# Mutating a minibinder against a DUF6036 domain-containing protein

The target was a DUF6036 domain-containing protein from Microbacteriaceae.

Target sequence: MSHVYRQLTGDEIEGLLAELLERADDAGVDADIFLVGGAAMALQLGRDQLTPDVDGLFRPFDRIQAIAQAMAEEHGLSSQWINENARPFIAFDTDDPRHFVTVTLRGRALRLASPRALLAMKMARYARKDYADVTALIQQLDLTTPEQIVALAIEVLGEDSPALVDGREDLELLAAEALRRAGRLR

Starting binder sequence: SRFEREMRKSFKRFVKKVREARAVNPNLSEEELQALYEDFKEIANKFGFYDEEQIKEIFALFL

Predicted complex (target, then binder):
């Protein structure tokens, strides 16, 4: 795997994002930030898991990335501490208020994928690295049946989503596995 | 767009390939991981990803 610099806590992520938004504002950049992944989990659910990066959509990316790269040198971070590597997996309408929550960092807003949107993204992929996050999301959302998870994923991603190309039955099997891992199904 | 739709299909099919490989061998060997990476890299190149560090980071999301 690629080299990973410093792991980031939720508090560090909050401070870095607040500074990024301040510097964007000072530069006249109208930054539109939508976070997913470990950073979105850390800022919403208080997980102790460290994350090496802040993944999402950052518009306009070229201007925001330039600021982030300057910050990386100043703070000793990876030059990719912000990135859009999850863009291929953000297969939902990011303007739908059911798919995000808005947080304010030192007076400036940004959006986080909602717990429902995060779960849908992770269930469509459900890699081993998603197991802990999916367990936390199942518990946060108080989900107990595979049908609830399938319905959630379809609502977020759309029934015809290419992210669900293997169909409902495959997703039901993964949902049951995730519920068993979360202690919500035998 | 049709380009993004085809990309998401290809990436979803690839994540299923990783899951199937783990069903056979839950602890993928370095050789198996390298083979999967080379397969993913080829798919990613098709959709305009050429930066190897970026491709590795996207690949890691499937593990």
């Amino acid at each position: 795997m690629s080299h990973v610099y410093r792991q980031l806590t939720g508090d560090e992520i909050e401070g870095l994002l607040a500074e990024l938004l301040e510097r964007a504002d000072d530069a006249g950049v109208d930054a539109d930030i939508f976070l997913v992944g470990g950073a979105a989990m850390a800022l919403q659910l208080g997980r102790d898991q460290l994350t090496p990066d802040v993944d999402g959509l950052f518009r306009p990316f070229d201007r925001i990335q330039a600021i982030a790269q300057a910050m990386a040198e100043e703070h000793g971070l990876s030059s990719q501490w912000i990135n859009e590597n999850a863009r291929p997996f953000i297969a939902f309408d990011t303007d739908d208020p059911r798919h995000f929550v808005t947080v304010t960092l030192r007076g400036r807003a940004l959006r986080l994928a909602s717990p429902r949107a995060l779960l849908a993204m992770k269930m469509a992929r459900y890699a081993r690295k998603d197991y802990a996050d999916v367990t936390a999301l199942i518990q946060q959302l108080d989900l107990t049946t595979p049908e609830q998870i399938v319905a959630l994923a379809i609502e977020v991603l759309g029934e015809d989503s290419p992210a669900l190309v293997d169909g409902r039955e495959d997703l039901e099997l993964l949902a049951a596995e995730a519920l068993r891992r979360a202690g919500r199904l035998r | 767009s049709r380009f993004e739709r085809e990309m998401r299909k290809s990436f979803k099919r690839f994540v299923k390939k990783v899951r199937e490989a783990r069903a056979v061998n839950p602890n993928l060997s370095e050789e198996e991981l390298q083979a999967l990476y080379e397969d993913f890299k080829e798919i990613a190149n098709k959709f305009g990803f050429y930066d190897e560090e970026q491709i590795k980071e996207i690949f890691a999301l499937f593990l």

All structures and binding outcomes described here were computed, not measured.

## Step 1: Glu4→Met and Arg5→Tyr

In the binder's first helix, Glu4 had no stable partner, while Arg5 hydrogen-bonded to the backbone of target Asp160 and lay against target Pro162. Together, the mutations were predicted to boost binding greatly, and the variant became the baseline.

Met4 found no lasting contact, and Tyr5 kept only the one with Pro162. An aromatic ring may suit the proline's nonpolar surface, but neither mutation was tested alone.

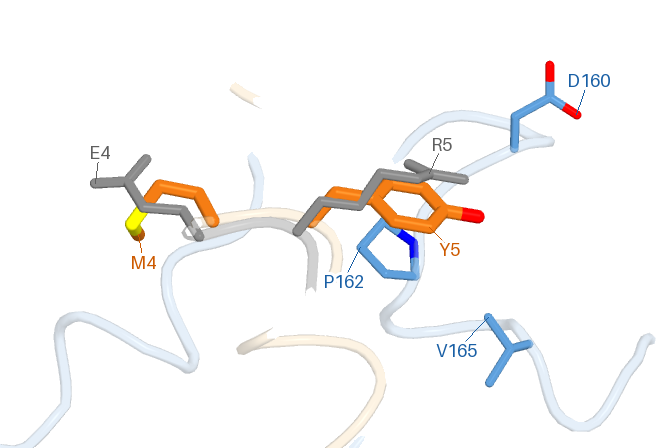
Arg5→Tyr and Glu4→Met, with old side chains gray, new ones orange, and target Asp160, Pro162 and Val165 blue. These views use one predicted model apiece and draw its polar contacts as dashes; the description keeps to bonds found in a majority of the models.

## Step 2: Arg8→Asp and Glu57→Ala

Arg8, in helix 1, hydrogen-bonded to the target backbone at Pro88 and Ile90 and touched target Ala91 and Pro162. Glu57, in helix 3, hydrogen-bonded to target Asn85. The pair was expected to reduce affinity sharply and was discarded.

Those hydrogen bonds all vanished. Aspartate cannot donate to backbone carbonyls and alanine has no polar side chain, so either mutation could have contributed.

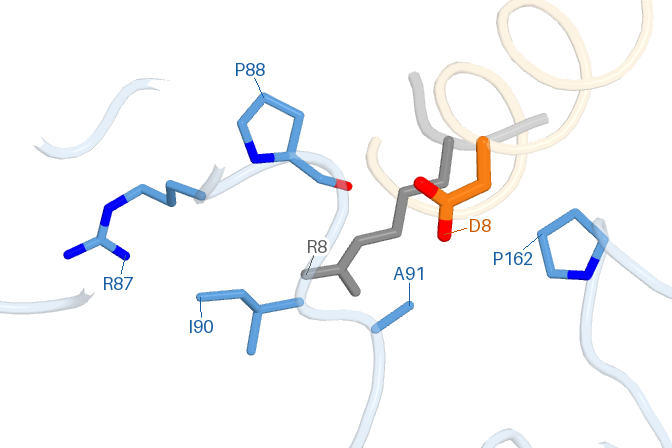
Arg8→Asp with target Pro88, Ile90, Ala91 and Pro162.

## Step 3: Gln54→Ala and Leu63→Gln

Gln54, in helix 3, grazed target Asn85, and the terminal Leu63 shared a backbone-to-backbone hydrogen bond with target Arg128. Predicted binding diminished greatly, so the baseline stood. The variant could not be placed reliably on the target, leaving no contacts to explain the loss.

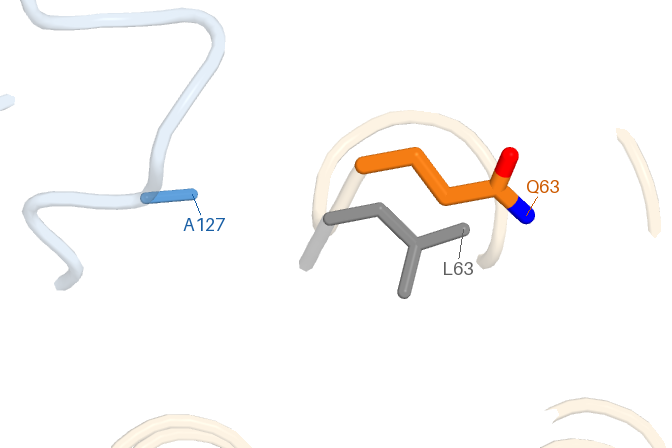
Leu63→Gln with target Ala127.

## Step 4: Leu61→Glu and Phe62→Tyr

At the end of helix 3, both original residues rested on target Phe89. Leu61 also met target Asn85 and made a backbone hydrogen bond to target Arg125. These mutations were expected to reduce affinity and were not kept.

Glu61 formed salt bridges with target Arg125 and Lys129, and Tyr62 lay against Arg125. Both had left Phe89, suggesting that the new ion pairs did not repay the lost hydrophobic contact.

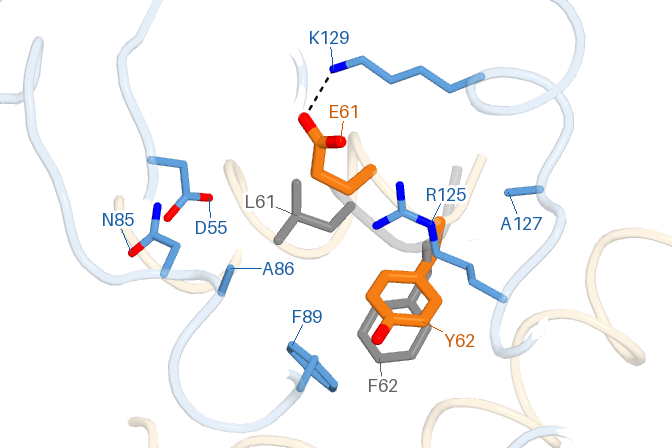
Leu61→Glu and Phe62→Tyr with target Asn85, Phe89, Arg125 and Lys129.

## Step 5: Lys12→Phe

From helix 1, Lys12 hydrogen-bonded to the backbone of target Ala124 and touched target Ala163, Val165 and Asp166. Phenylalanine was predicted to boost binding strongly and entered the baseline.

The ring settled among target Phe89, Ala124 and Ala163. This nonpolar patch probably favored an aromatic group over a charged one, even at the cost of a hydrogen bond. Binder Lys16 also gained a salt bridge with target Asp170.

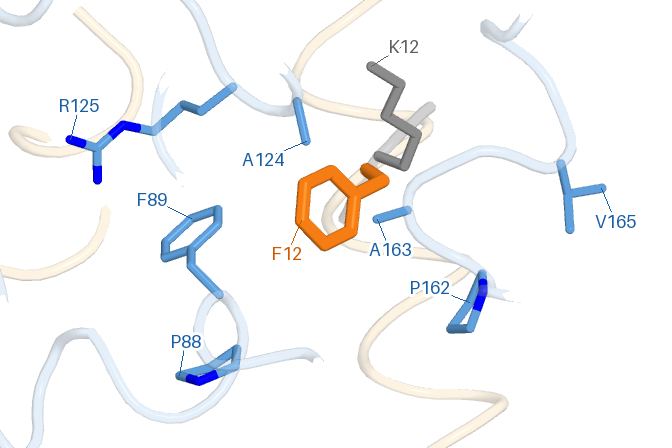
Lys12→Phe with target Phe89, Ala124, Ala163 and Val165.

## Step 6: Leu61→Glu

In the new baseline, Leu61 covered target Asn85, Ala86 and Phe89. Glutamate, this time alone, was predicted to diminish binding, and leucine stayed.

Glu61 retained those contacts and added a salt bridge with target Arg125, but it lay near target Asp53 and Asp55. Repulsion and the cost of partly burying a charge probably outweighed the gain.

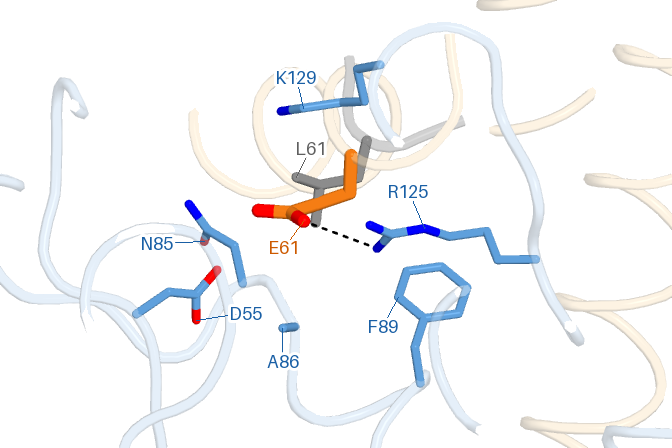
Leu61→Glu with target Asp55, Asn85, Phe89 and Arg125.

## Step 7: Arg22→Asp and Leu61→Arg

Arg22, in helix 1, lay against the like-charged target Arg128, while Leu61 occupied its patch beside target Phe89. A large reduction in affinity was expected, and both mutations were dropped.

Asp22 formed a salt bridge with Arg128, as did Arg61 with target Asp53 and Asp55. However, position 61 lost target Ala86 and Phe89, and binder Pro26 lost its backbone hydrogen bond to Arg128. Matching charges apparently could not compensate, although each mutation's share remained unknown.

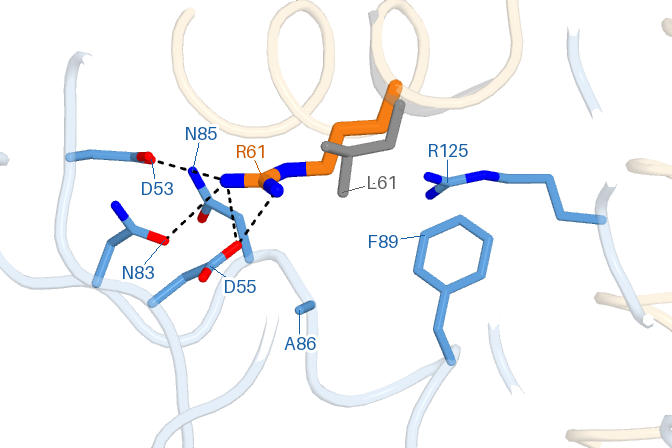
Leu61→Arg with target Asp53, Asp55, Ala86 and Phe89.

## Step 8: Glu57→Asn and Leu61→Pro

Glu57 hydrogen-bonded to target Asn85, part of the surface beneath Leu61. The double mutation was predicted to diminish binding severely and was set aside.

Asn57 only brushed Asn85, and Pro61 made just glancing contacts. Proline lacks leucine's reach and may also have distorted the end of helix 3, though the lost hydrogen bond could have mattered too.

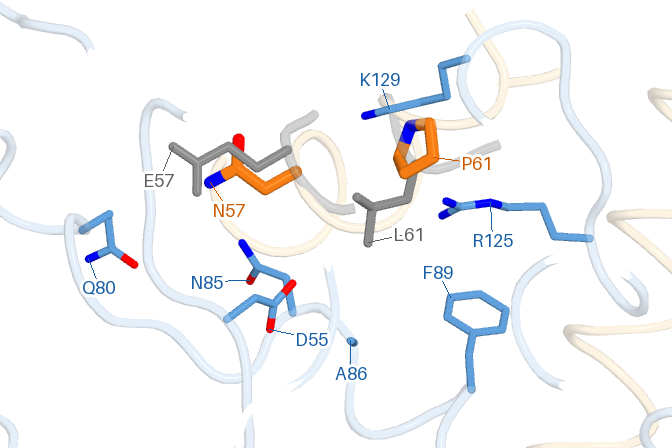
Leu61→Pro and Glu57→Asn with target Asn85, Ala86, Phe89 and Lys129.

## Step 9: Glu53→Ala

Glu53, in helix 3, had no persistent contact with the target. Alanine left expected affinity about the same and was not adopted. It found no partner either, consistent with a position outside the binding surface.

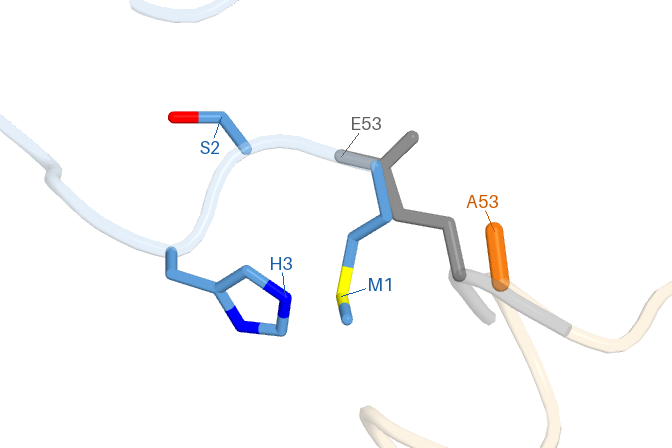
Glu53→Ala with target Met1, Ser2 and His3.

## Step 10: Lys16→Asn and Glu53→Ile

Lys16, in helix 1, formed a salt bridge with target Asp170, whereas Glu53 was unengaged. Predicted binding hardly changed, and the baseline held.

Asn16 gave up the bridge and merely skimmed target Asp166, while Ile53 remained free. The bridge was probably worth little, as is common for ion pairs exposed to water.

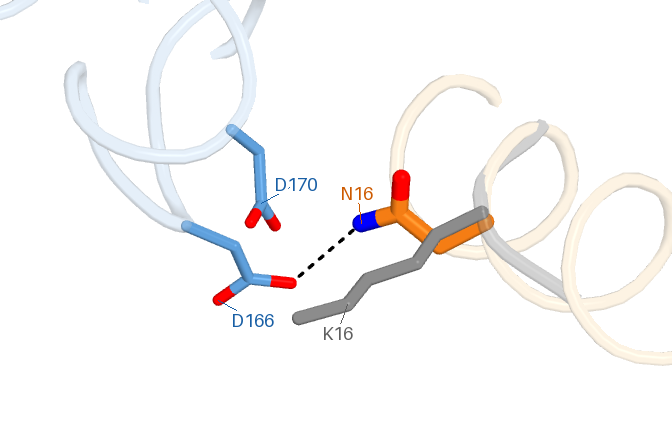
Lys16→Asn with target Asp166 and Asp170.

## Step 11: Tyr5→Phe and Leu61→Ile

Tyr5 leaned on target Pro162, and Leu61 on target Asn85, Ala86 and Phe89. The mutations were expected neither to enhance nor to reduce affinity appreciably, and were not retained.

All these contacts survived, and Ile61 also reached target Arg125. The tyrosine hydroxyl thus seemed dispensable, and a similarly sized hydrophobic residue apparently served as well at position 61.

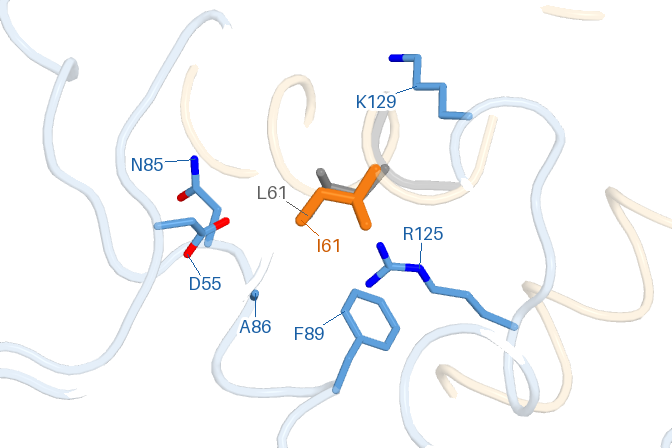
Leu61→Ile with target Asn85, Ala86, Phe89 and Arg125.

## Step 12: Arg8→Gln and Arg13→Lys

Arg8 now hydrogen-bonded to the target backbone at Arg87, Pro88 and Ile90. Further along helix 1, Arg13 formed a salt bridge with target Asp166. This pair was expected to enhance affinity and was carried forward.

Gln8 preserved the bonds to Pro88 and Ile90, while Lys13 scarcely reached Asp166. A neutral amide can donate hydrogen bonds without burying a charge, which may explain the gain, but the two mutations were not separated.

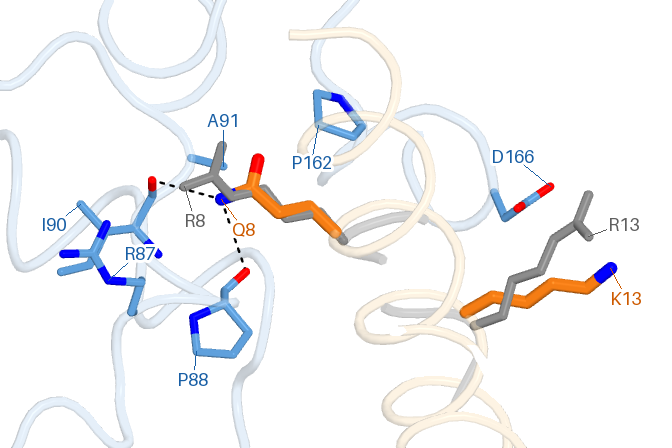
Arg8→Gln and Arg13→Lys with target Arg87, Pro88, Ile90 and Asp166.

## Step 13: Pro26→Trp and Glu53→Tyr

The backbone of Pro26, in a binder loop, hydrogen-bonded to target Arg128, and Glu53 had no regular partner. Binding was predicted to stay much the same, so the baseline remained.

Trp26 kept the bond and lay against target Arg128 and Tyr131, while Tyr53 met target His3 and Gln80. These added contacts may have been too peripheral to matter.

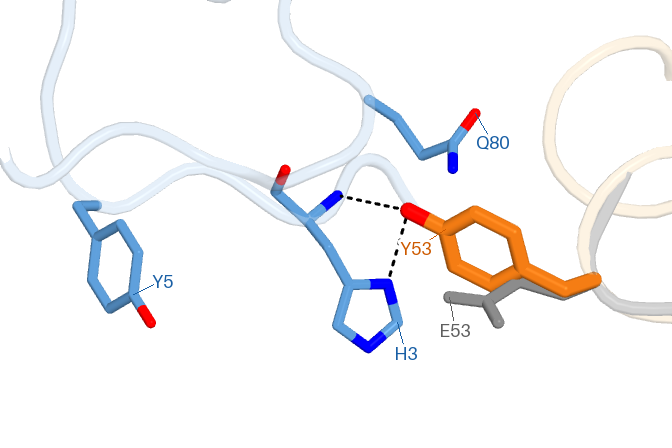
Glu53→Tyr with target His3, Tyr5 and Gln80.

## Step 14: Arg22→Met

Arg22 still held its positive charge beside target Arg128. Methionine made little difference to expected affinity and was not kept. It removed the like-charge pairing along with most of the contact, and the two effects may have canceled.

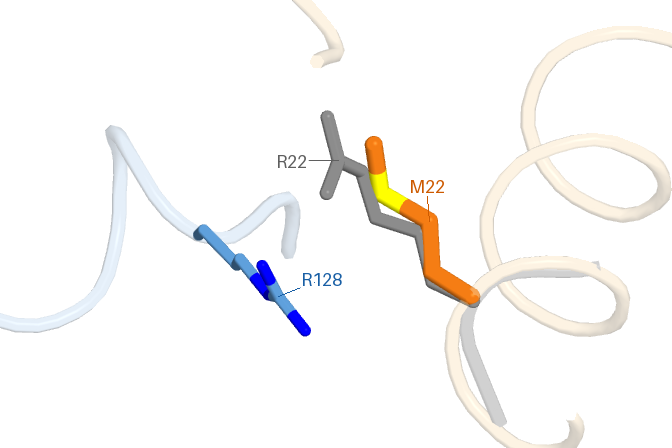
Arg22→Met with target Arg128.

## Step 15: Val15→Asp

Val15, midway along helix 1, nestled against target Phe89 and Arg125. Aspartate was predicted to diminish binding greatly, and valine stayed.

Asp15 formed a salt bridge with Arg125 but lost Phe89. Binder Phe12 also parted from target Ala124, and binder Arg19 lost its hydrogen bond to the Arg125 backbone. A charge within this hydrophobic cluster probably unsettled its neighbors.

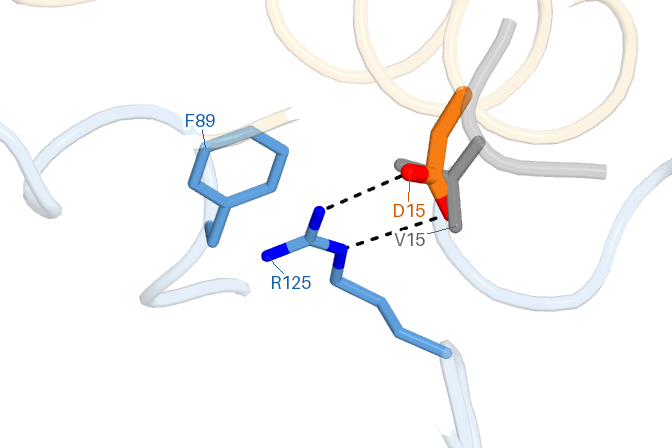
Val15→Asp with target Phe89 and Arg125.

## Step 16: Arg22→Tyr and Val24→Lys

Near the end of helix 1, Arg22 touched target Arg128, while Val24 made no sustained contact. Expected affinity was essentially unchanged, and neither mutation was adopted.

Tyr22 maintained the contact without the charge, and Lys24 stayed unengaged. Repulsion at position 22 therefore seemed to cost little.

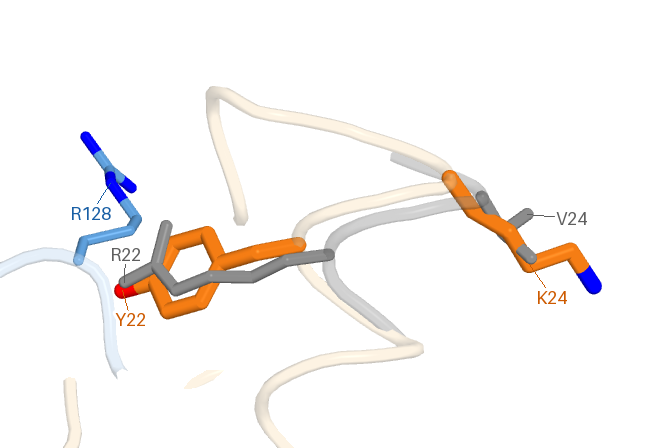
Arg22→Tyr and Val24→Lys with target Arg128.

## Step 17: Glu53→Gln

This mutation neutralized Glu53, which still lacked a target partner. It was predicted to leave binding about level with the baseline and was not retained. Gln53 likewise made no stable contact, and a new hydrogen bond between binder Glu57 and target Tyr5 brought no evident benefit.

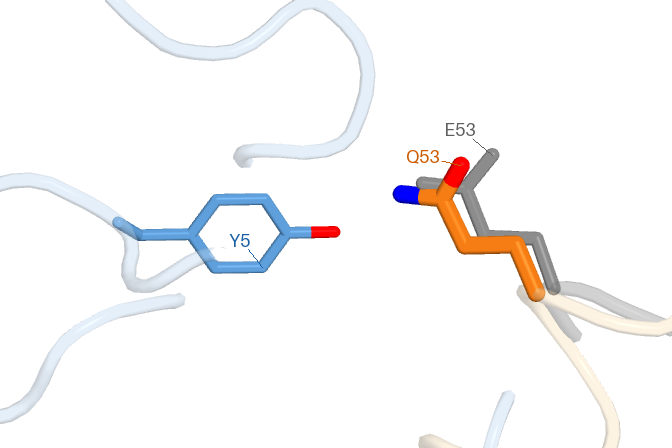
Glu53→Gln with target Tyr5.

## The final design and what the target favors

The best design came from step 12 and carried Glu4→Met, Arg5→Tyr, Arg8→Gln, Lys12→Phe and Arg13→Lys. Together, these were predicted to boost binding greatly over the start, with a confidently modeled interface.

Final binder sequence: SRFMYEMQKSFFKFVKKVREARAVNPNLSEEELQALYEDFKEIANKFGFYDEEQIKEIFALFL

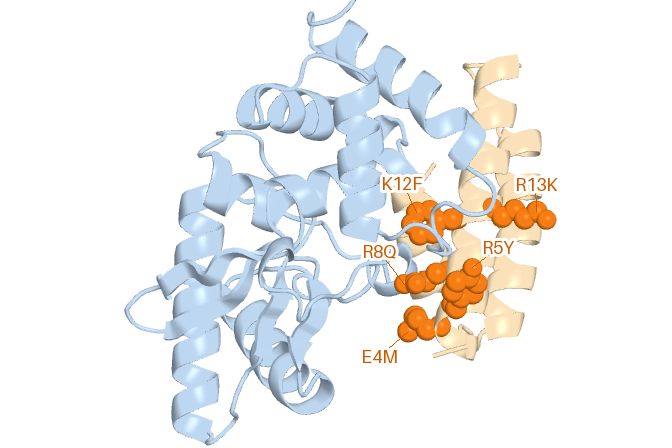
The final complex, with the target pale blue, the binder pale orange, and side chains that differ from the start as orange spheres.

The predictions favored a hydrophobic cluster around target Phe89, built from binder Phe11, Phe12, Val15, Ile58, Leu61 and Phe62. Single mutations supported an aromatic ring at position 12, a small nonpolar residue at 15 and an aliphatic one at 61. Paired mutations suggested an aromatic residue at position 5, against target Pro162, and a hydrogen-bond donor such as glutamine at 8, facing the target backbone at Pro88 and Ile90.

Binder position 53 tolerated varied side chains, and 22 accepted methionine or tyrosine, without predicted gain. The predictions disfavored aspartate at 15 and glutamate at 61. Less certainly, because these came in pairs, they disfavored aspartate at 8 or 22, arginine or proline at 61, and replacing Glu57. Above all, they favored keeping the cluster nonpolar, even where a charged residue could form a new salt bridge.